Biochemist: The target is the chemotaxis protein CheX from a Treponema species.

Target sequence: MDVKVINPFLNATLNTFKQMFQIESNNKEPFVVDIKSGHQWEISGILGITGDYSGVVSVRLHKILAFKLLELSGLTDIPENEKLDMSQELVSEFTNIVSGNAVSSMPGINLTVSPPVTITGKDHVISWPKNYPVVGIPFSTPYGPYEVDVCFK

Starting minibinder: GVEEALKKLSKEDLITLVQILQHMLNVWDPDDPEIAELASKNPEEMSKEELVEQAMKGYELFKKYEGGGFPENAGEAEEYFLFMIKAV

Computed backbone of the complex, before any changes:
């Protein structure tokens, strides 16, 4: 996977996270995700990208971090039974903004971003493009980790 | 406090919390020997008393990293840990 695609997503994520939640996050080294093994993520935002490249982008979080991010974004006083639904909306919005900012920052490359969807549940599965590596960009925050996974043909 | 709140959780919720702590701390500093020791254990094989002990160790390690980049949040580790306990 070309560094010209990874770095825009990395930078867009850092900037968008700070803008939306008013706290810093810091990336760790990108890695190749083992999509065959189980995982501990509880919420994933997913969207597709088409154009000069085609691919899938996912933003993945624990429920605990997502609930904290609701508070940091100014969505307070949410009934407990609505927090998961509101978290899915927040993760969808975050995934969409990150991806939009990333594709807009790629000079000479024309890409289209699909509407996002979210998946929840223990050990949920994402359908990645076959025979291409999924690259994960891990991020740390004071309230826990999150990860942006990208797979481009 | 934190230990009293942990003792109120079911065993299943304690397993979940310890797994999240293992993942969180390992992302922060995978080379820290105390974090590596915590992350090497299987919470599904522990008694409830052992799970409370491991969660307390995770909390102490969490406090160790609290001030690393967020001085204005210093002293909020207990509040966030209680938040995590409630959220599981």
């Amino acid at each position: 996977m070309d560094v010209k695609v990874i770095n825009p997503f990395l930078n867009a994520t850092l900037n968008t996270f700070k803008q939306m939640f008013q706290i810093e996050s810091n990336n760790k080294e990108p890695f190749v995700v083992d999509i065959k093994s189980g995982h501990q993520w509880e919420i994933s935002g997913i969207l597709g990208i088409t154009g000069d490249y085609s691919g899938v982008v996912s933003v993945r979080l624990h429920k605990i971090l997502a609930f904290k991010l609701l508070e940091l974004s100014g969505l307070t006083d949410i009934p407990e039974n609505e927090k998961l639904d509101m978290s899915q909306e927040l993760v969808s919005e975050f995934t969409n903004i990150v991806s939009g900012n990333a594709v807009s920052s790629m000079p000479g490359i024309n890409l289209t971003v699909s509407p996002p969807v979210t998946i929840t549940g223990k050990d949920h599965v994402i359908s990645w493009p076959k025979n291409y590596p999924v690259v994960g960009i891990p991020f740390s925050t004071p309230y826990g980790p999150y990860e942006v996974d990208v797979c481009f043909k | 406090g934190v230990e009293e709140a942990l003792k109120k959780l079911s065993k299943e919720d304690l397993i979940t919390l310890v797994q999240i702590l293992q993942h969180m701390l390992n992302v922060w500093d995978p080379d820290d020997p105390e974090i590596a020791e915590l992350a090497s254990k299987n919470p599904e094989e522990m008694s409830k008393e052992e799970l409370v002990e491991q969660a307390m160790k995770g909390y102490e390690l969490f406090k160790k990293y609290e001030g690393g980049g967020f001085p204005e949040n210093a002293g909020e580790a207990e509040e966030y840990f209680l938040f995590m306990i409630k959220a599981v």

Structural biologist: Every structure and binding outcome here comes from computation, with no experimental measurement behind it.

Biochemist: The first candidate is M84L, in the binder's fifth helix. What does the methionine touch?

Structural biologist: It rests against I64, on a target helix. Leucine is expected to reduce affinity sharply, and the binder can no longer be placed with confidence. Both residues are hydrophobic, so leucine's branched shape may be the problem.

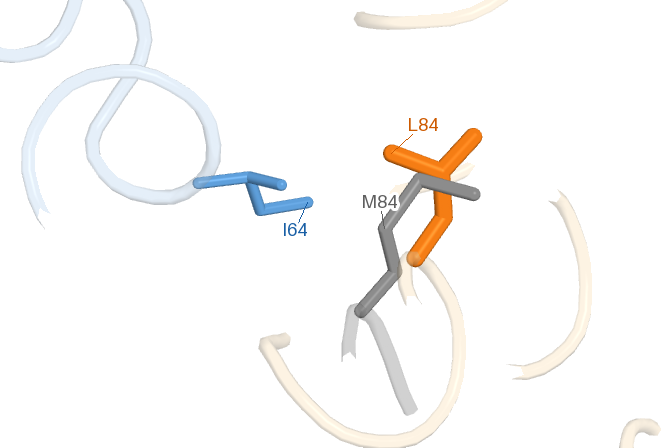
M84L beside target I64, with the old side chain gray, the new one orange and target residues blue. Each close-up shows one of several predicted models, with close polar atoms joined by dashes; a bond that most other predictions lack is treated as absent in the text.

Biochemist: What about H23T, in the binder's second helix?

Structural biologist: The histidine lies against target W41 and hydrogen-bonds to target H62, both in loops. Computed binding drops steeply, with no reliable arrangement of the complex. Threonine can hydrogen-bond, but is probably too short to serve both partners.

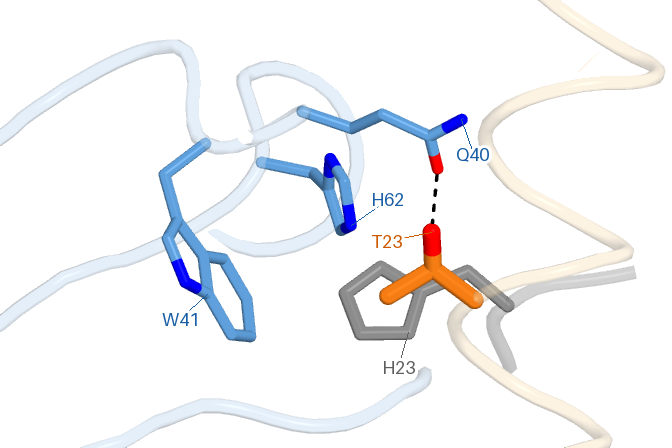
H23T with target Q40, W41 and H62.

Biochemist: And F83H, back in the fifth helix?

Structural biologist: The phenylalanine covers target I64, F67, K68 and E71. The calculation strongly disfavors histidine and yields no trustworthy pose. A smaller, more polar ring likely suits the hydrophobic surface around I64 and F67 poorly.

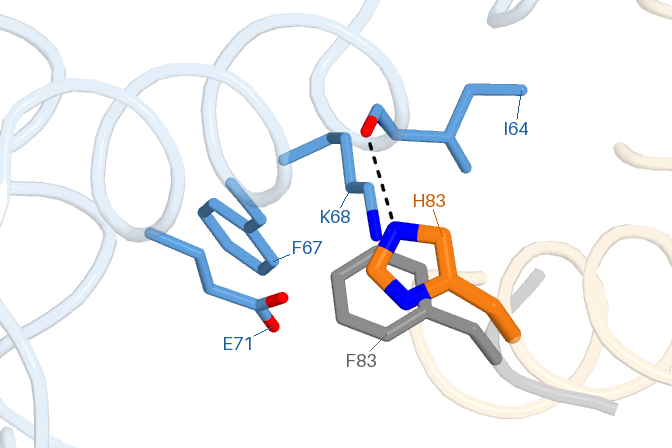
F83H with target I64, F67, K68 and E71.

Biochemist: What happens with E66F?

Structural biologist: This glutamate, in a binder loop, has no consistent target partner. The modelled interaction gets much stronger, and this becomes the working design. F66 meets target Y143 and the binder shifts, bringing its W28 against Y143 too, its M24 against H62 and its V27 against W41. Some contacts go, including binder I20's with I64. I infer that enclosing the target's tyrosine in aromatic rings outweighs those losses.

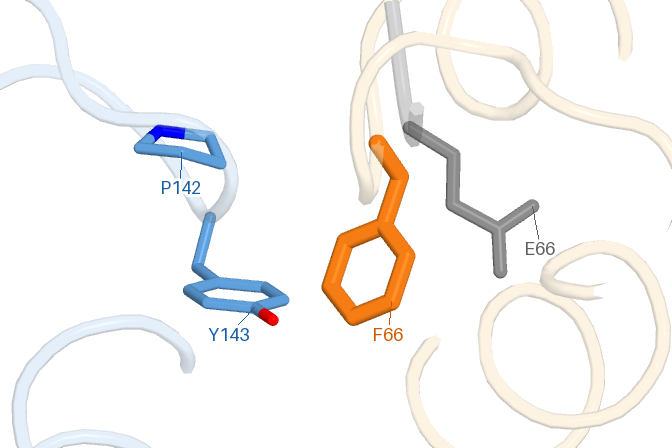
E66F with target P142 and Y143.

Biochemist: With F66 in place, how does E76Y fare?

Structural biologist: Binder E76, in the fifth helix, forms a salt bridge with target K68 but also sits near the like-charged E71. Tyrosine is expected to hurt considerably. It finds no lasting contact, and although binder K86 now pairs with target E80, the original salt bridge seems to matter more than any repulsion relieved.

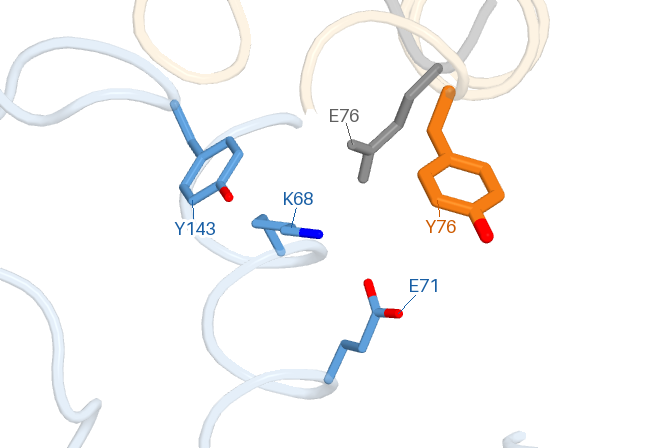
E76Y with target K68, E71 and Y143.

Biochemist: What does D29F do?

Structural biologist: The aspartate, in a binder loop, only grazes target K28. Computed binding goes far down. Phenylalanine also just brushes K28, while the binder shifts, its V27 leaves target P145, and its W28 loses a hydrogen bond to the backbone of target T141. The local contact doesn't explain this, though aspartate may help shape the loop.

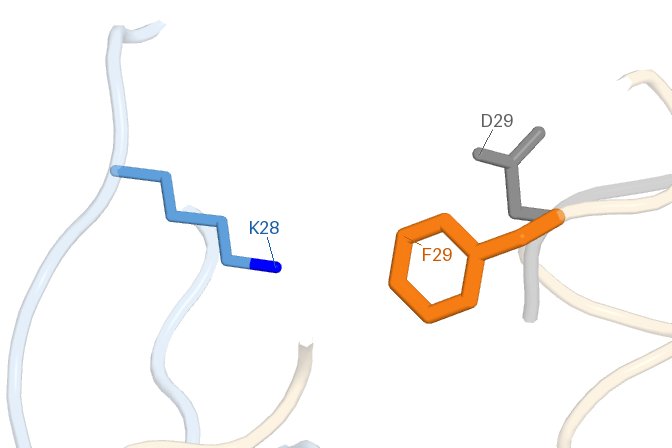
D29F near target K28.

Biochemist: How about M24L, in the second helix?

Structural biologist: The methionine reaches target H62 and P145. With leucine the modelled interaction is much weaker, and no dependable pose emerges. A branched side chain may fit badly where methionine can bend.

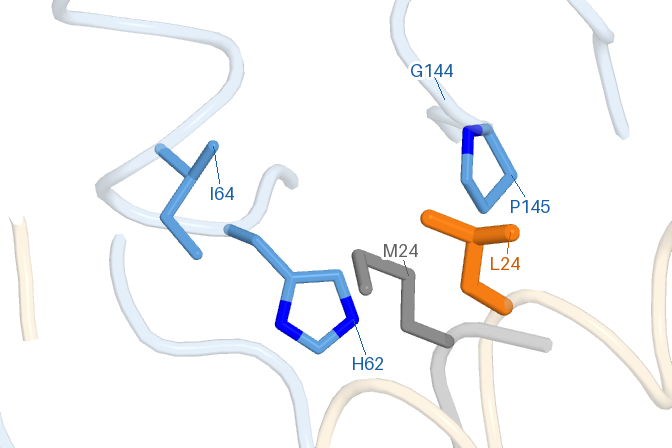
M24L with target H62, I64, G144 and P145.

Biochemist: And M24T, replacing that same methionine between target H62 and P145?

Structural biologist: It is heavily disfavored by the calculation. Threonine keeps P145 but misses H62. Binder V27 also loses target W41, and binder W28 loses P145. A short, polar side chain probably leaves this space underfilled.

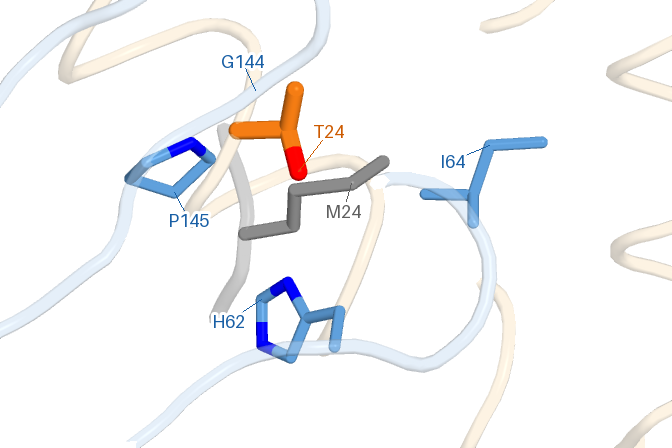
M24T with target H62, I64, G144 and P145.

Biochemist: What about Y80H, in the fifth helix?

Structural biologist: The tyrosine leans on target I64 and K68 and hydrogen-bonds to E71. Histidine is expected to reduce affinity. Only the I64 contact remains, suggesting that the smaller ring cannot reach as far along the target helix.

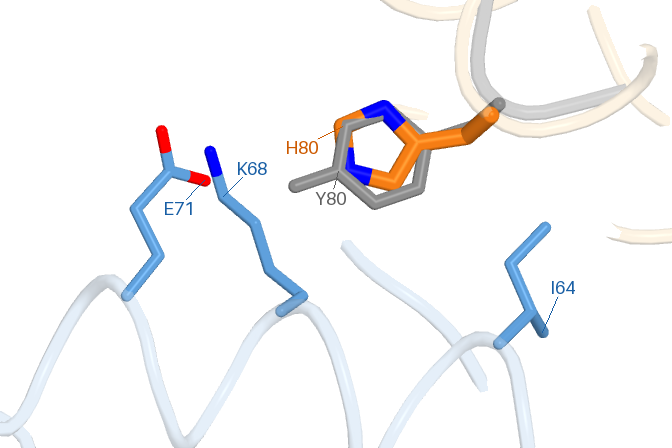
Y80H with target I64, K68 and E71.

Biochemist: How does M24V treat the methionine's contacts with target H62 and P145?

Structural biologist: Computed binding goes down, though less than with leucine or threonine. Valine keeps both partners, but binder V27 again loses target W41 and binder W28 loses P145. All three replacements are branched and shorter, so methionine's flexible reach may be what seats its neighbors properly.

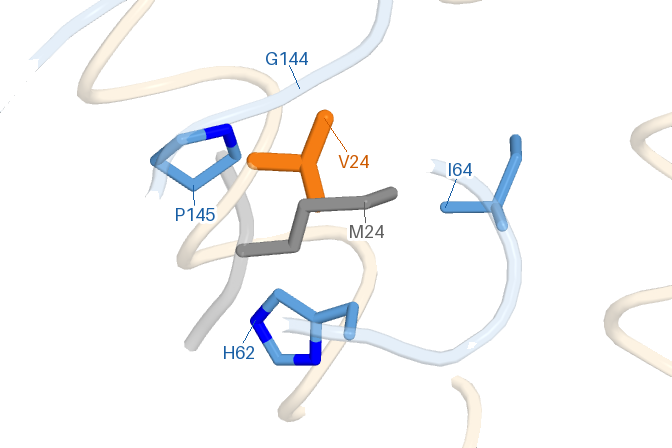
M24V with target H62, I64, G144 and P145.

Biochemist: What is the result for H23Y?

Structural biologist: In the working design, the histidine touches target Q40 and W41 and hydrogen-bonds to H62. Tyrosine is expected to hurt badly, and the binder's placement becomes uncertain. Its ring may be too bulky, with the hydroxyl too far out to recreate that bond.

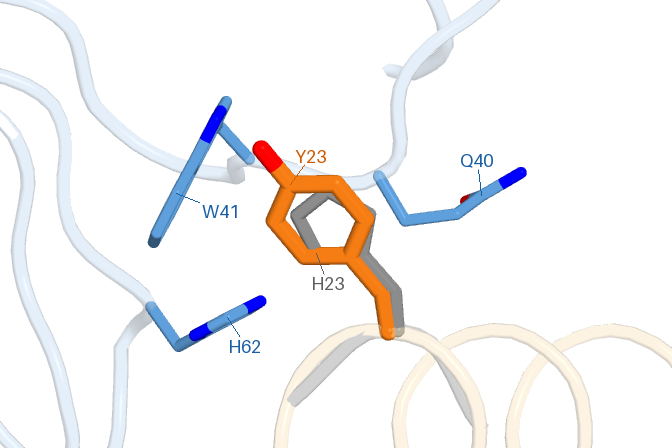
H23Y with target Q40, W41 and H62.

Biochemist: And H23F, facing the same target Q40, W41 and H62?

Structural biologist: The modelled interaction weakens greatly. Phenylalanine contacts target W41 and P145 but cannot hydrogen-bond to H62. The binder moves, and its W28 lets go of target T141, Y143 and G144. An aromatic ring alone appears insufficient here.

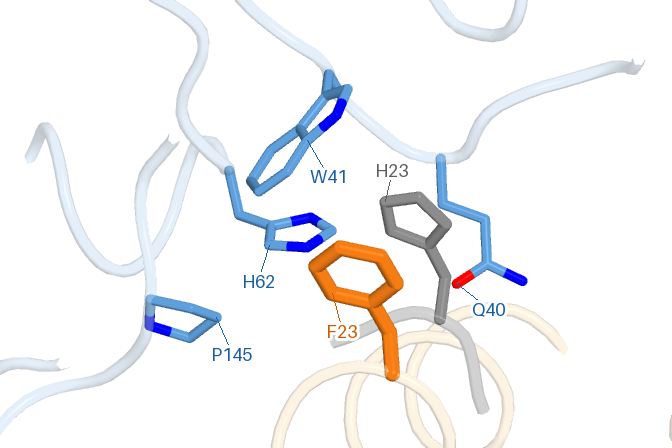
H23F with target Q40, W41, H62 and P145.

Biochemist: What about I20T, a turn earlier in that helix?

Structural biologist: The isoleucine sits against E42, on a target strand. Threonine is expected to cut affinity substantially. It only skims target E42, H62 and K122, so losing hydrophobic bulk probably loosens the fit.

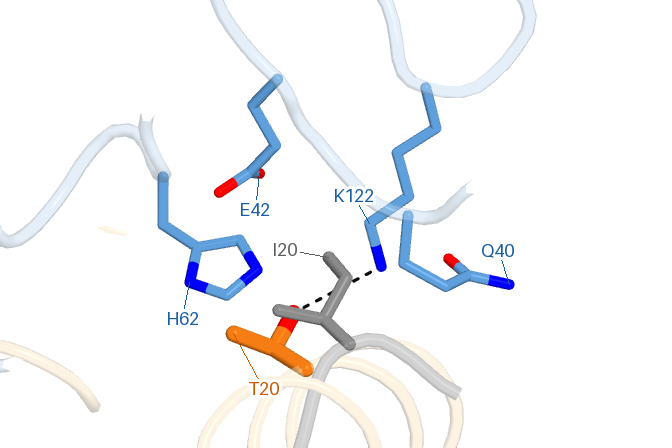
I20T with target Q40, E42, H62 and K122.

Biochemist: How does H23Q compare?

Structural biologist: It replaces the ring that touches target Q40 and W41 and bonds to H62. The calculation strongly disfavors it and settles on no convincing complex. Glutamine offers hydrogen bonding without a ring. Given threonine, tyrosine and phenylalanine too, I infer that this site needs histidine's compact ring and precisely placed nitrogens together.

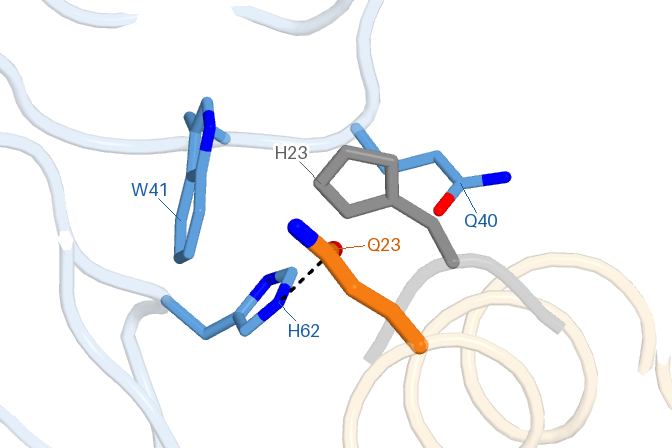
H23Q with target Q40, W41 and H62.

Biochemist: And I20H, in place of the isoleucine against target E42?

Structural biologist: Computed binding falls a long way. Histidine contacts target H62 and I64 instead, and the pose changes. Binder Q19 and H23 lose target Q40, and binder M24 loses H62. Both polar replacements suggest that isoleucine's nonpolar shape helps position this helix.

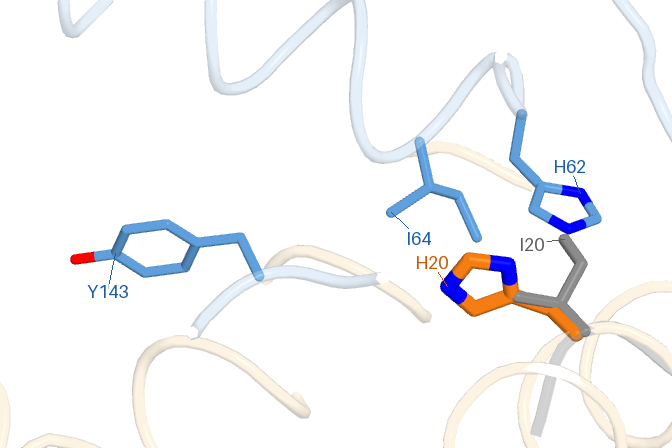
I20H with target H62, I64 and Y143.

Biochemist: What does F70G do?

Structural biologist: This binder loop residue touches target P142 in the starting design, but has no regular partner in the working design. Glycine is expected to enhance affinity, so it is carried forward alongside F66. It makes no steady contact itself, yet binder I20 gains target H62, H23 gains target H39, and W28 gains target S140, while binder Y80 loses its bond to E71. The benefit looks indirect, perhaps from a freer loop letting the binder settle.

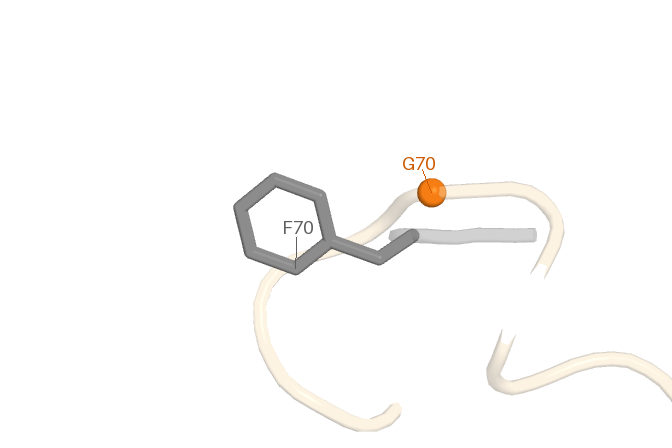
F70G, with no target residue close enough to be drawn.

Biochemist: What about V27F, in the second helix?

Structural biologist: The valine nestles against target W41 and P145. Phenylalanine is expected to hurt severely. It reaches target K28, P138, F139, S140 and P145, and its backbone hydrogen-bonds to K28, but it gives up W41. Binder I20, H23 and M24 also lose target E42, H39 and H62, respectively. The large ring probably gains its contacts by displacing the rest of the helix.

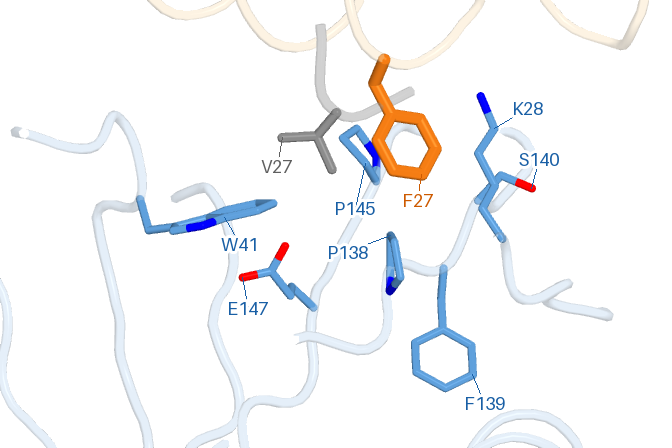
V27F with target K28, W41, P138, F139, S140, P145 and E147.

Biochemist: Which design comes out best overall?

Structural biologist: The one with E66F/F70G. Its computed binding is far above that of the start, and its interface is predicted with confidence.

Final sequence: GVEEALKKLSKEDLITLVQILQHMLNVWDPDDPEIAELASKNPEEMSKEELVEQAMKGYELFKKYFGGGGPENAGEAEEYFLFMIKAV

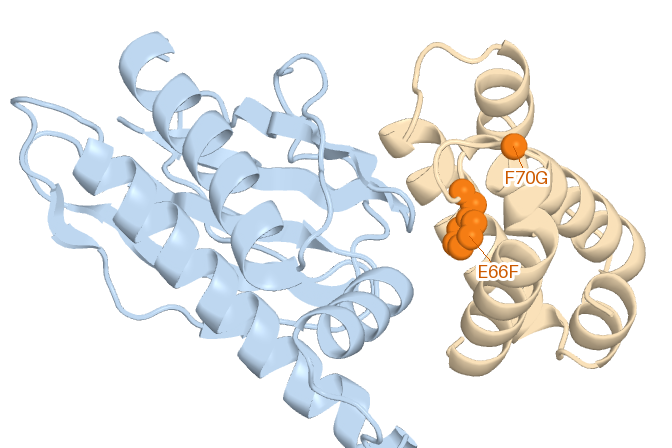
The final complex, with the target pale blue, the binder pale orange and the side chains that differ from the start as orange spheres.

Biochemist: So what does this target want from a binder?

Structural biologist: In the binder's second helix, the predictions favor isoleucine at 20, histidine at 23, flexible methionine at 24 and small valine at 27, together fitting the target's H39 to E42 stretch, H62 and P145. Binder W28 lies along the target's S140 to P145 stretch, though no substitution tests it. In the binder loop, they favor phenylalanine at 66 against target Y143, and glycine at 70.

In the fifth helix, they favor tyrosine at 80, phenylalanine at 83 and methionine at 84 around target I64, with glutamate at 76 to complement target K68. They argue against polar replacements at 20 and 83, branched ones at 24 and 84, a smaller ring at 80, and any tested alternative to histidine at 23. Added aromatic bulk is favored only at 66, and should be avoided at 27, 29 and 76.